# Reading substitutions in a minibinder against a bacterial DUF86 domain-containing protein

Target sequence: MSASSDLKSQVMKSLLQAKSHLEYSFKKVQKIPLSSENLTEEQLETLESFSSRFARLSDMIISKYFRLLLKEKDPAYQGSVLDILNQAEKYGWIEDAKIWKRIRELRNVAAHEYEASNYKQLYTELIQLTPHLLKVSVDL

Starting binder, 82 residues: GYDINDPNVPTFLSKAEIRRLKREAEEGGSVDAAFRAFRFYLDRVQDMKELGDEEKNKEAFEFFSEQAEYFYNLFKKLEAQQ

The two are predicted to dock like this:
């Protein structure tokens, strides 16, 4: 009877936790001198945690939360990621679908298992885009 | 039954989580772990195609494609052994 309400409550609770984790890592990575030739093992671990938390939160927002909200409006909703982002922009949940398309692109490559030649550029862009993730409203 | 289109299979995993699943599949023979690893990489492949990102990130796309194929084959091998 309340399975749908319980699902939304669980998704929102998980989102708040994932947001808190990303906020913590975000504060730490901003102190890392990415231009340095020699990052410590601790700094590299912090970057890995940050990128994983970025990808996790972005996936939870798009693939779970926005999809859930759209299904509340239309129970038969079956949209692609690009459709979800366009609808989210239309409803004002995000400011710009093009920025979120880029967030999704970065989410895909954040699972890269070895450092790409452009890892400094990757982390710089993740840092620049993180505020967009953190400002998504999770209304309880 | 395993359903390639099952929407309840988690497709987001941290580097540590995917590393663990790969180990459980390859060393532990876990059918479930192999399937979940396959779904993780398949999700990236499909998403990159939708976004039109496969040429811009060709190295990542080829890697995810190779991993998806590998874990699909491993999943089928392990499934047949049950």
């Amino acid at each position: 009877m309340s399975a749908s309400s319980d699902l939304k409550s669980q998704v929102m609770k998980s989102l708040l936790q994932a947001k808190s984790h990303l906020e913590y890592s975000f504060k730490k990575v901003q102190k890392i001198p990415l231009s340095s030739e020699n990052l410590t093992e601790e700094q590299l671990e912090t970057l890995e945690s940050f990128s994983s938390r970025f990808a996790r939160l972005s996936d939870m927002i798009i693939s779970k939360y926005f999809r859930l909200l759209l299904k509340e409006k239309d129970p038969a909703y079956q949209g692609s990621v690009l459709d979800i982002l366009n609808q989210a922009e239309k409803y004002g949940w995000i400011e710009d679908a093009k920025i979120w398309k880029r967030i999704r692109e970065l989410r895909n490559v954040a699972a890269h298992e070895y450092e790409a030649s452009n890892y400094k550029q990757l982390y710089t862009e993740l840092i620049q885009l993180t505020p967009h993730l953190l400002k998504v409203s999770v209304d309880l | 039954g395993y359903d390639i289109n099952d929407p309840n299979v988690p497709t987001f995993l941290s580097k540590a989580e995917i590393r663990r699943l790969k180990r459980e599949a390859e060393e532990g023979g876990s059918v479930d772990a192999a399937f979940r690893a396959f779904r993780f990489y398949l999700d990236r492949v499909q998403d990159m195609k939708e976004l039109g990102d496969e040429e811009k990130n060709k190295e990542a796309f080829e890697f995810f494609s190779e991993q998806a194929e590998y874990f699909y084959n491993l999943f089928k091998k392990l499934e047949a052994q049950q």

The site on the target is largely helical. One stretch presents Glu48, Arg56 and Asp59, another holds Ser80 to Leu82, and a third runs from Lys101 through Ala111 into a loop. All structures and binding effects described here come from computation, not from measurement.

## Histidine in place of Lys22

Problem: Lys22, in the binder's first helix, forms a salt bridge with target Glu113. What is the expected effect of histidine here?

Solution: Essentially no effect on binding is expected, so the starting sequence remains the working design. His22 finds no lasting contact, and the bridge from binder Glu17 to target Arg56 also goes, suggesting that neither pair contributes much.

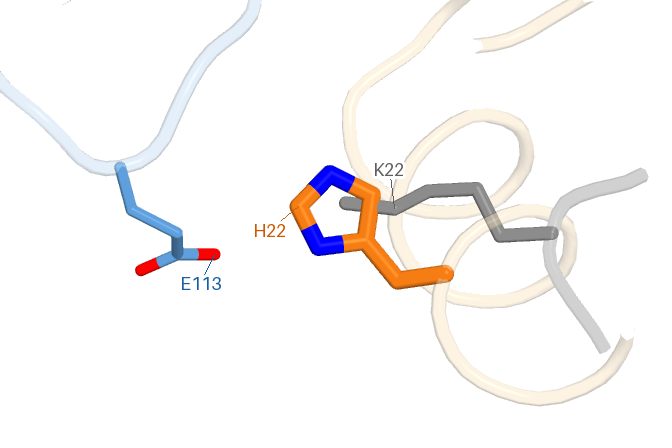
Histidine (orange) in place of Lys22 (gray), with target Glu113 (blue). Each close-up shows one of several predicted models, with close polar atoms joined by dashes; the text follows the consensus of the predictions, so the two can differ.

## Leucine in place of Phe64

Problem: Phe64, in the binder's third helix, rests against target Asn108. Is leucine a neutral change?

Solution: No, it is predicted to be beneficial, and it joins the working design. Leu64 meets target Ala111, binder Lys15 gains hydrogen bonds to target Ser52 and Ala110, and binder Ala60 reaches target Val109. The smaller side chain may let the surfaces settle together.

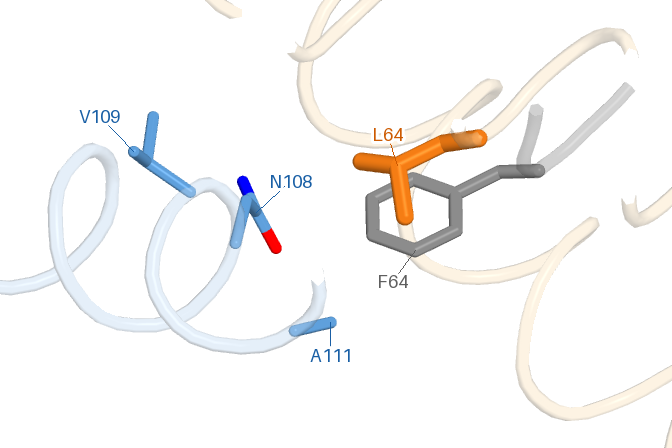
Leucine in place of Phe64, with target Asn108, Val109 and Ala111.

## Tyrosine in place of Leu64

Problem: Binder Leu64 now touches target Ala111. Would a tyrosine variant bind better or worse?

Solution: Far worse than the working design, by prediction. Tyr64 hydrogen-bonds to the backbone of target Asn108 and contacts His112, but binder Phe40 and Ala60 lose contact with target Ala111 and Val109, respectively. An aromatic ring seems too bulky here.

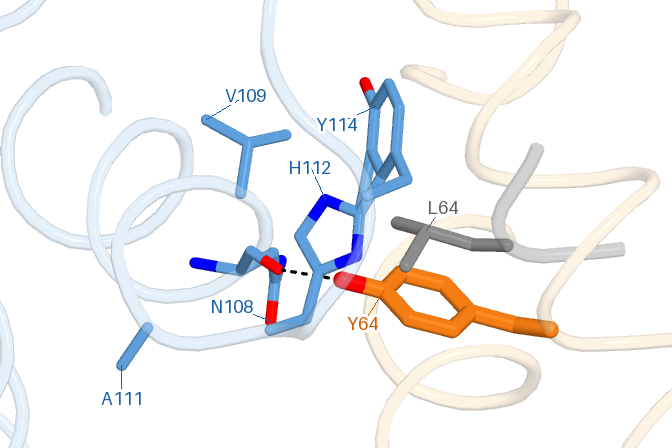
Tyrosine in place of Leu64, with target Asn108, Ala111 and His112.

## Proline in place of Glu59

Problem: Glu59, in the binder's third helix, only grazes target His112. With proline, does binding go up, go down or stay flat?

Solution: Predicted binding goes down. Pro59 brushes target Tyr114, while binder Ala60 and Leu64 lose contact with target His112 and Ala111, respectively. Proline lacks a backbone amide hydrogen and probably disturbs the helix.

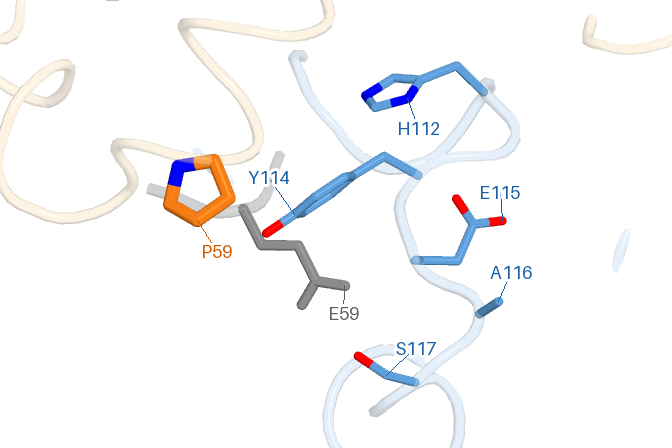
Proline in place of Glu59, with target His112 and Tyr114.

## Arginine in place of Asp53

Problem: Asp53, in a binder loop, lies against target Glu105, which is also negative. What should we expect from arginine?

Solution: It is expected to diminish binding. Arg53 does form a salt bridge with Glu105, but binder Leu51 loses its contact there, and binder Lys15 loses its hydrogen bond to target Ala110. Accommodating the long side chain may cost more than the bridge returns.

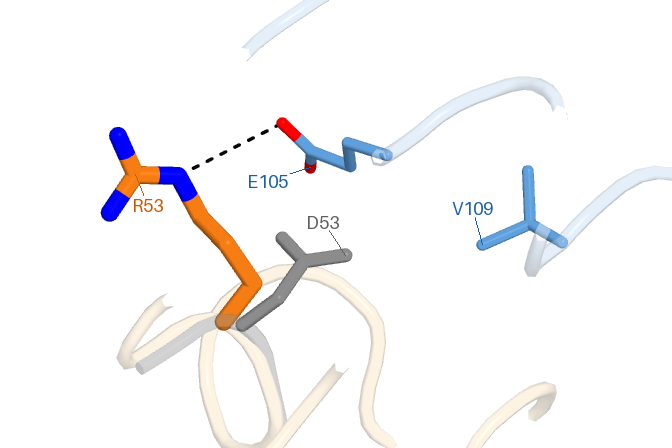
Arginine in place of Asp53, with target Glu105 and Val109.

## Isoleucine in place of Phe40

Problem: Phe40, in the binder's second helix, leans on target Ala111. Is isoleucine neutral for binding?

Solution: No, it is predicted to be strongly detrimental. Ile40 holds no stable contact, and binder Lys15 loses both hydrogen bonds to the target. Isoleucine is also hydrophobic, but apparently lacks the ring's reach.

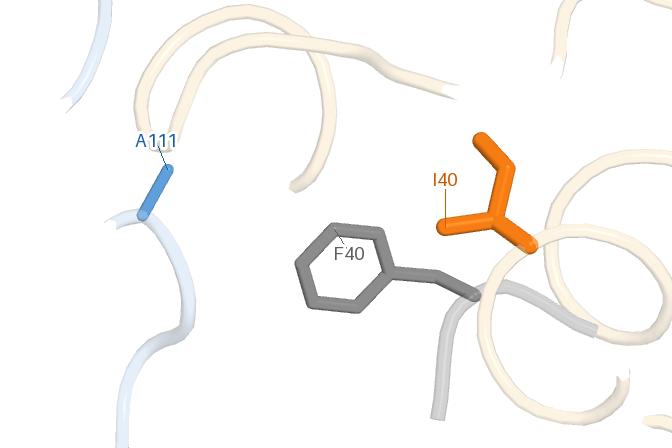
Isoleucine in place of Phe40, with target Ala111.

## Serine in place of Phe12

Problem: Phe12, in a binder loop, lies across target Ser52, Ala55 and Arg56. Would a serine variant bind better or worse?

Solution: Better, in the model, and Ser12 enters the working design. It touches target Asp59 and hydrogen-bonds to it. A small hydroxyl group plausibly suits this charged patch better than a large nonpolar ring.

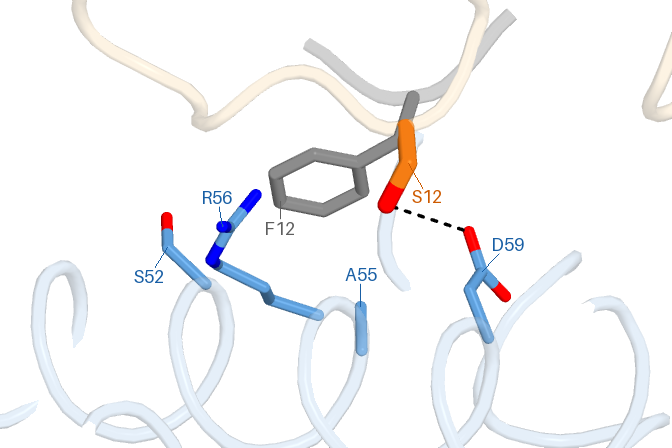
Serine in place of Phe12, with target Ser52, Ala55, Arg56 and Asp59.

## Aspartate in place of Pro10

Problem: Pro10, in the same binder loop, has no persistent partner on the target. With aspartate, is binding up, down or flat?

Solution: Computed binding is up, and the substitution is carried forward. Asp10 forms a salt bridge with target Arg56. The gain likely comes from adding a complementary charge without giving up another contact.

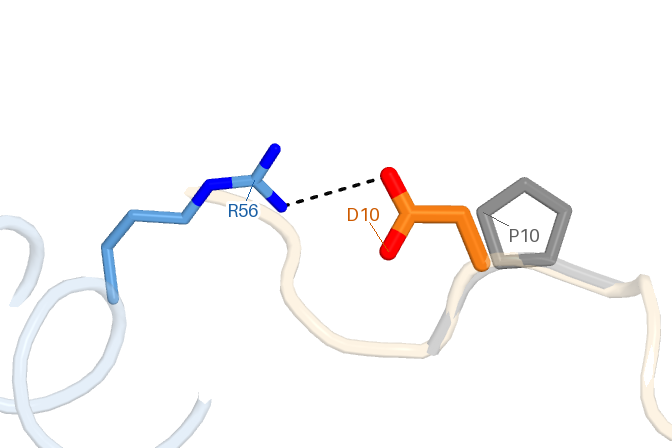
Aspartate in place of Pro10, with target Arg56.

## Valine in place of Ala60

Problem: Ala60, in the binder's third helix, sits against target Val109 and His112. What effect should valine have?

Solution: No appreciable effect is expected, and alanine stays. Val60 touches the same residues, so its extra carbons seem to fit without adding much.

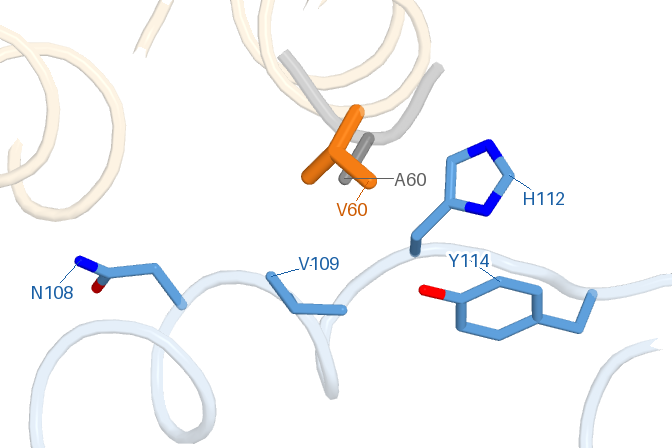
Valine in place of Ala60, with target Val109 and His112.

## Arginine in place of Ser14

Problem: Ser14, just before the binder's first helix, lightly touches target Ser52. Is arginine a neutral substitution?

Solution: No, predicted binding falls sharply. Arg14 presses against Ser52 but also comes close to target Arg53. Repulsion between the positive charges is a likely cause, perhaps along with crowding.

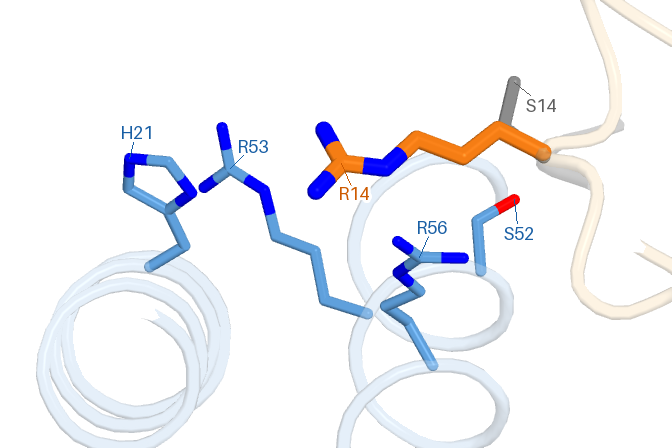
Arginine in place of Ser14, with target Ser52, Arg53 and Arg56.

## Valine in place of Asp53

Problem: Binder Asp53 still faces the like charge of target Glu105. Would a valine variant bind better or worse?

Solution: Neither; it is predicted to bind about the same, and aspartate stays. Val53 keeps the contact without the charge. Since neither removing nor reversing that charge helps, the repulsion is probably minor.

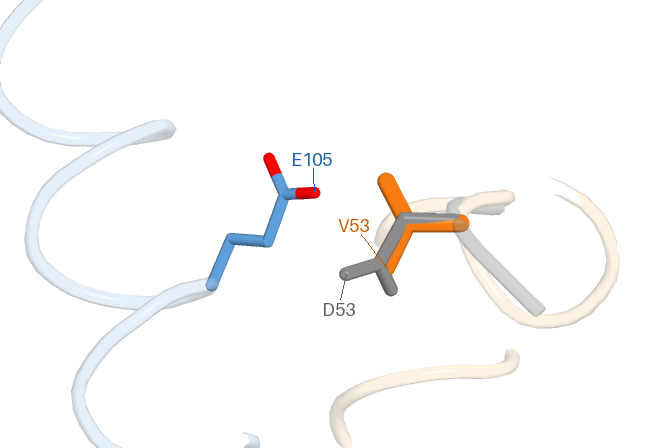
Valine in place of Asp53, with target Glu105.

## Tyrosine in place of Glu50

Problem: Glu50, in the binder's second helix, hydrogen-bonds to target Ser80 and the backbone of Val81 and Leu82. Up, down or flat with tyrosine?

Solution: Modelled binding goes down. Tyr50 keeps a bond to Ser80 and lies against Ser80 and Leu82, but the backbone bonds vanish. A carboxylate suits the exposed amide groups at the start of a helix, a role tyrosine probably cannot fill.

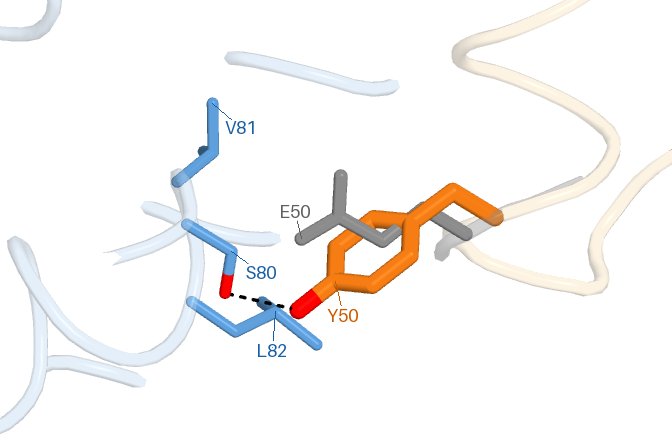
Tyrosine in place of Glu50, with target Ser80, Val81 and Leu82.

## Proline in place of Lys15

Problem: Lys15, in the binder's first helix, touches target Glu48 and makes hydrogen bonds from its own backbone to target Ser52 and to the backbone of target Ala110. What is proline expected to do?

Solution: It is expected to weaken binding. Pro15 retains only the Glu48 contact, and binder Leu64 parts from target Ala111. Proline has neither an amide hydrogen nor a side-chain amine to donate, which likely explains the loss.

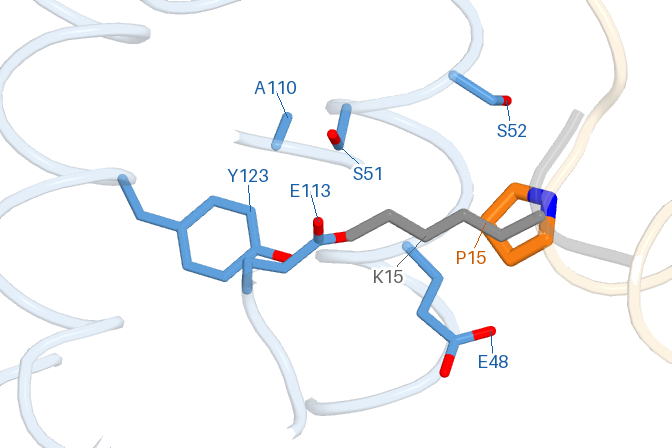
Proline in place of Lys15, with target Glu48, Ser52 and Ala110.

## Tyrosine in place of Thr11

Problem: Thr11, in a binder loop, just skims target Arg107. Is tyrosine neutral here?

Solution: No, it is computed to be detrimental. Tyr11 has no steady partner, and binder Lys56 ends up near the like charge of target Lys101. These contacts do not clearly explain the result.

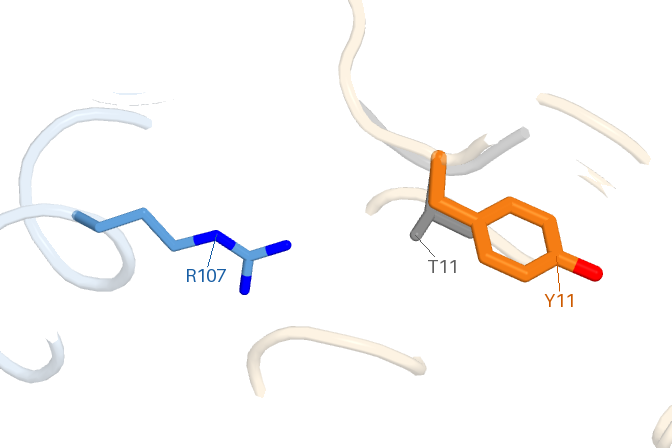
Tyrosine in place of Thr11, with target Arg107.

## Tryptophan in place of Phe40

Problem: Binder Phe40 rests on target Ala111. Would a tryptophan variant bind better or worse?

Solution: About the same, by prediction, so phenylalanine stays. Trp40 preserves the Ala111 contact that isoleucine loses, suggesting that either aromatic side chain can span the gap.

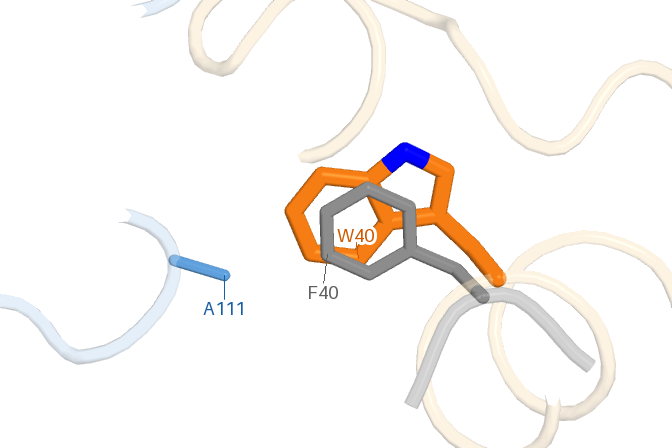
Tryptophan in place of Phe40, with target Ala111.

## Serine in place of Glu59

Problem: In the working design, Glu59 now contacts target His112 and hydrogen-bonds to target Asn118. Is binding up, down or flat with serine?

Solution: Predicted binding is flat, and glutamate stays. Ser59 scarcely reaches His112 and lacks the hydrogen bond. The side chain seems dispensable, which supports a backbone explanation for proline's effect here.

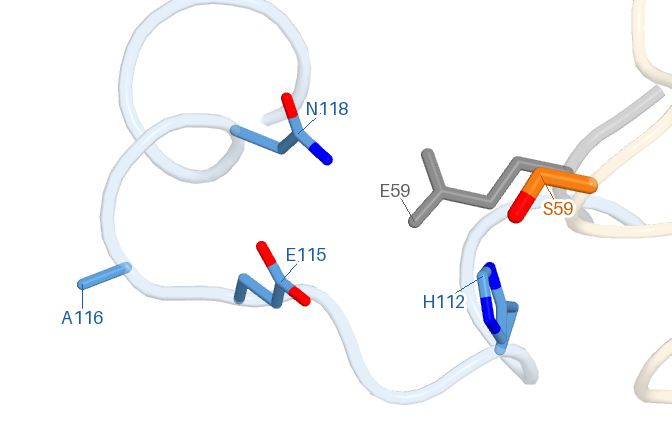
Serine in place of Glu59, with target His112 and Asn118.

## Glutamine in place of Ala60

Problem: Binder Ala60 nestles against target Val109 and His112. What is the expected effect of glutamine?

Solution: It is expected to diminish binding. Gln60 keeps only Val109, and binder Leu64 loses target Ala111. A space that accepts alanine or valine may be ill suited to a longer, polar side chain.

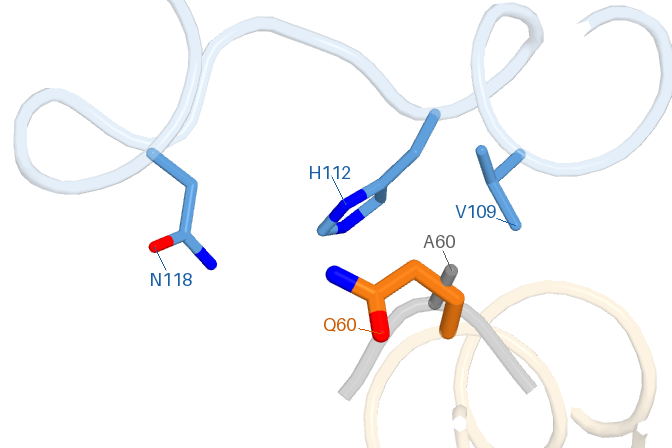
Glutamine in place of Ala60, with target Val109, His112 and Asn118.

## What the target wants from a binder

The best design has leucine in place of Phe64, serine in place of Phe12 and aspartate in place of Pro10. It is predicted to bind far better than the start, with a confidently modelled interface.

Final sequence: GYDINDPNVDTSLSKAEIRRLKREAEEGGSVDAAFRAFRFYLDRVQDMKELGDEEKNKEAFEFLSEQAEYFYNLFKKLEAQQ

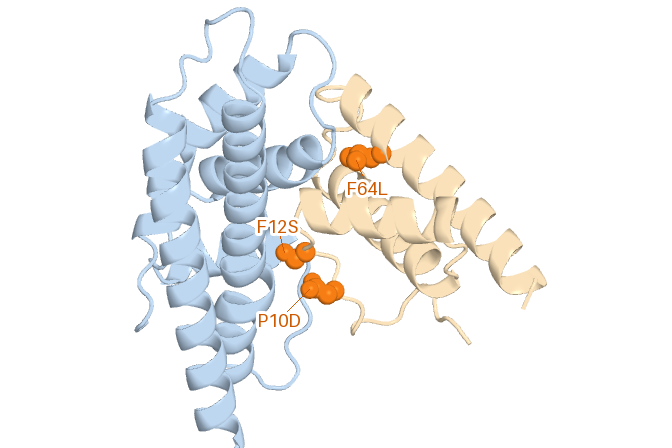
The final complex, with the target pale blue, the binder pale orange and the substituted side chains as orange spheres.

The predictions favor polar partners for the target's charged patch: binder Asp10 for target Arg56, and binder Ser12 for target Asp59. They also favor keeping the hydrogen bonds of binder Lys15 and Glu50. Binder Asp43, Asp47 and Leu51 engage the target helix around Arg104 to Asn108, although no variant tests them.

Around target Val109, Ala111 and His112, the predictions favor nonpolar binder side chains of matching size: an aromatic ring at 40, alanine or valine at 60, and leucine rather than a ring at 64.

They disfavor proline at binder positions 15 and 59, arginine at 14 and 53, tyrosine at 11, 50 and 64, isoleucine at 40 and glutamine at 60. A new salt bridge or hydrogen bond does not by itself ensure better predicted binding, so each is best weighed against the contacts lost with it.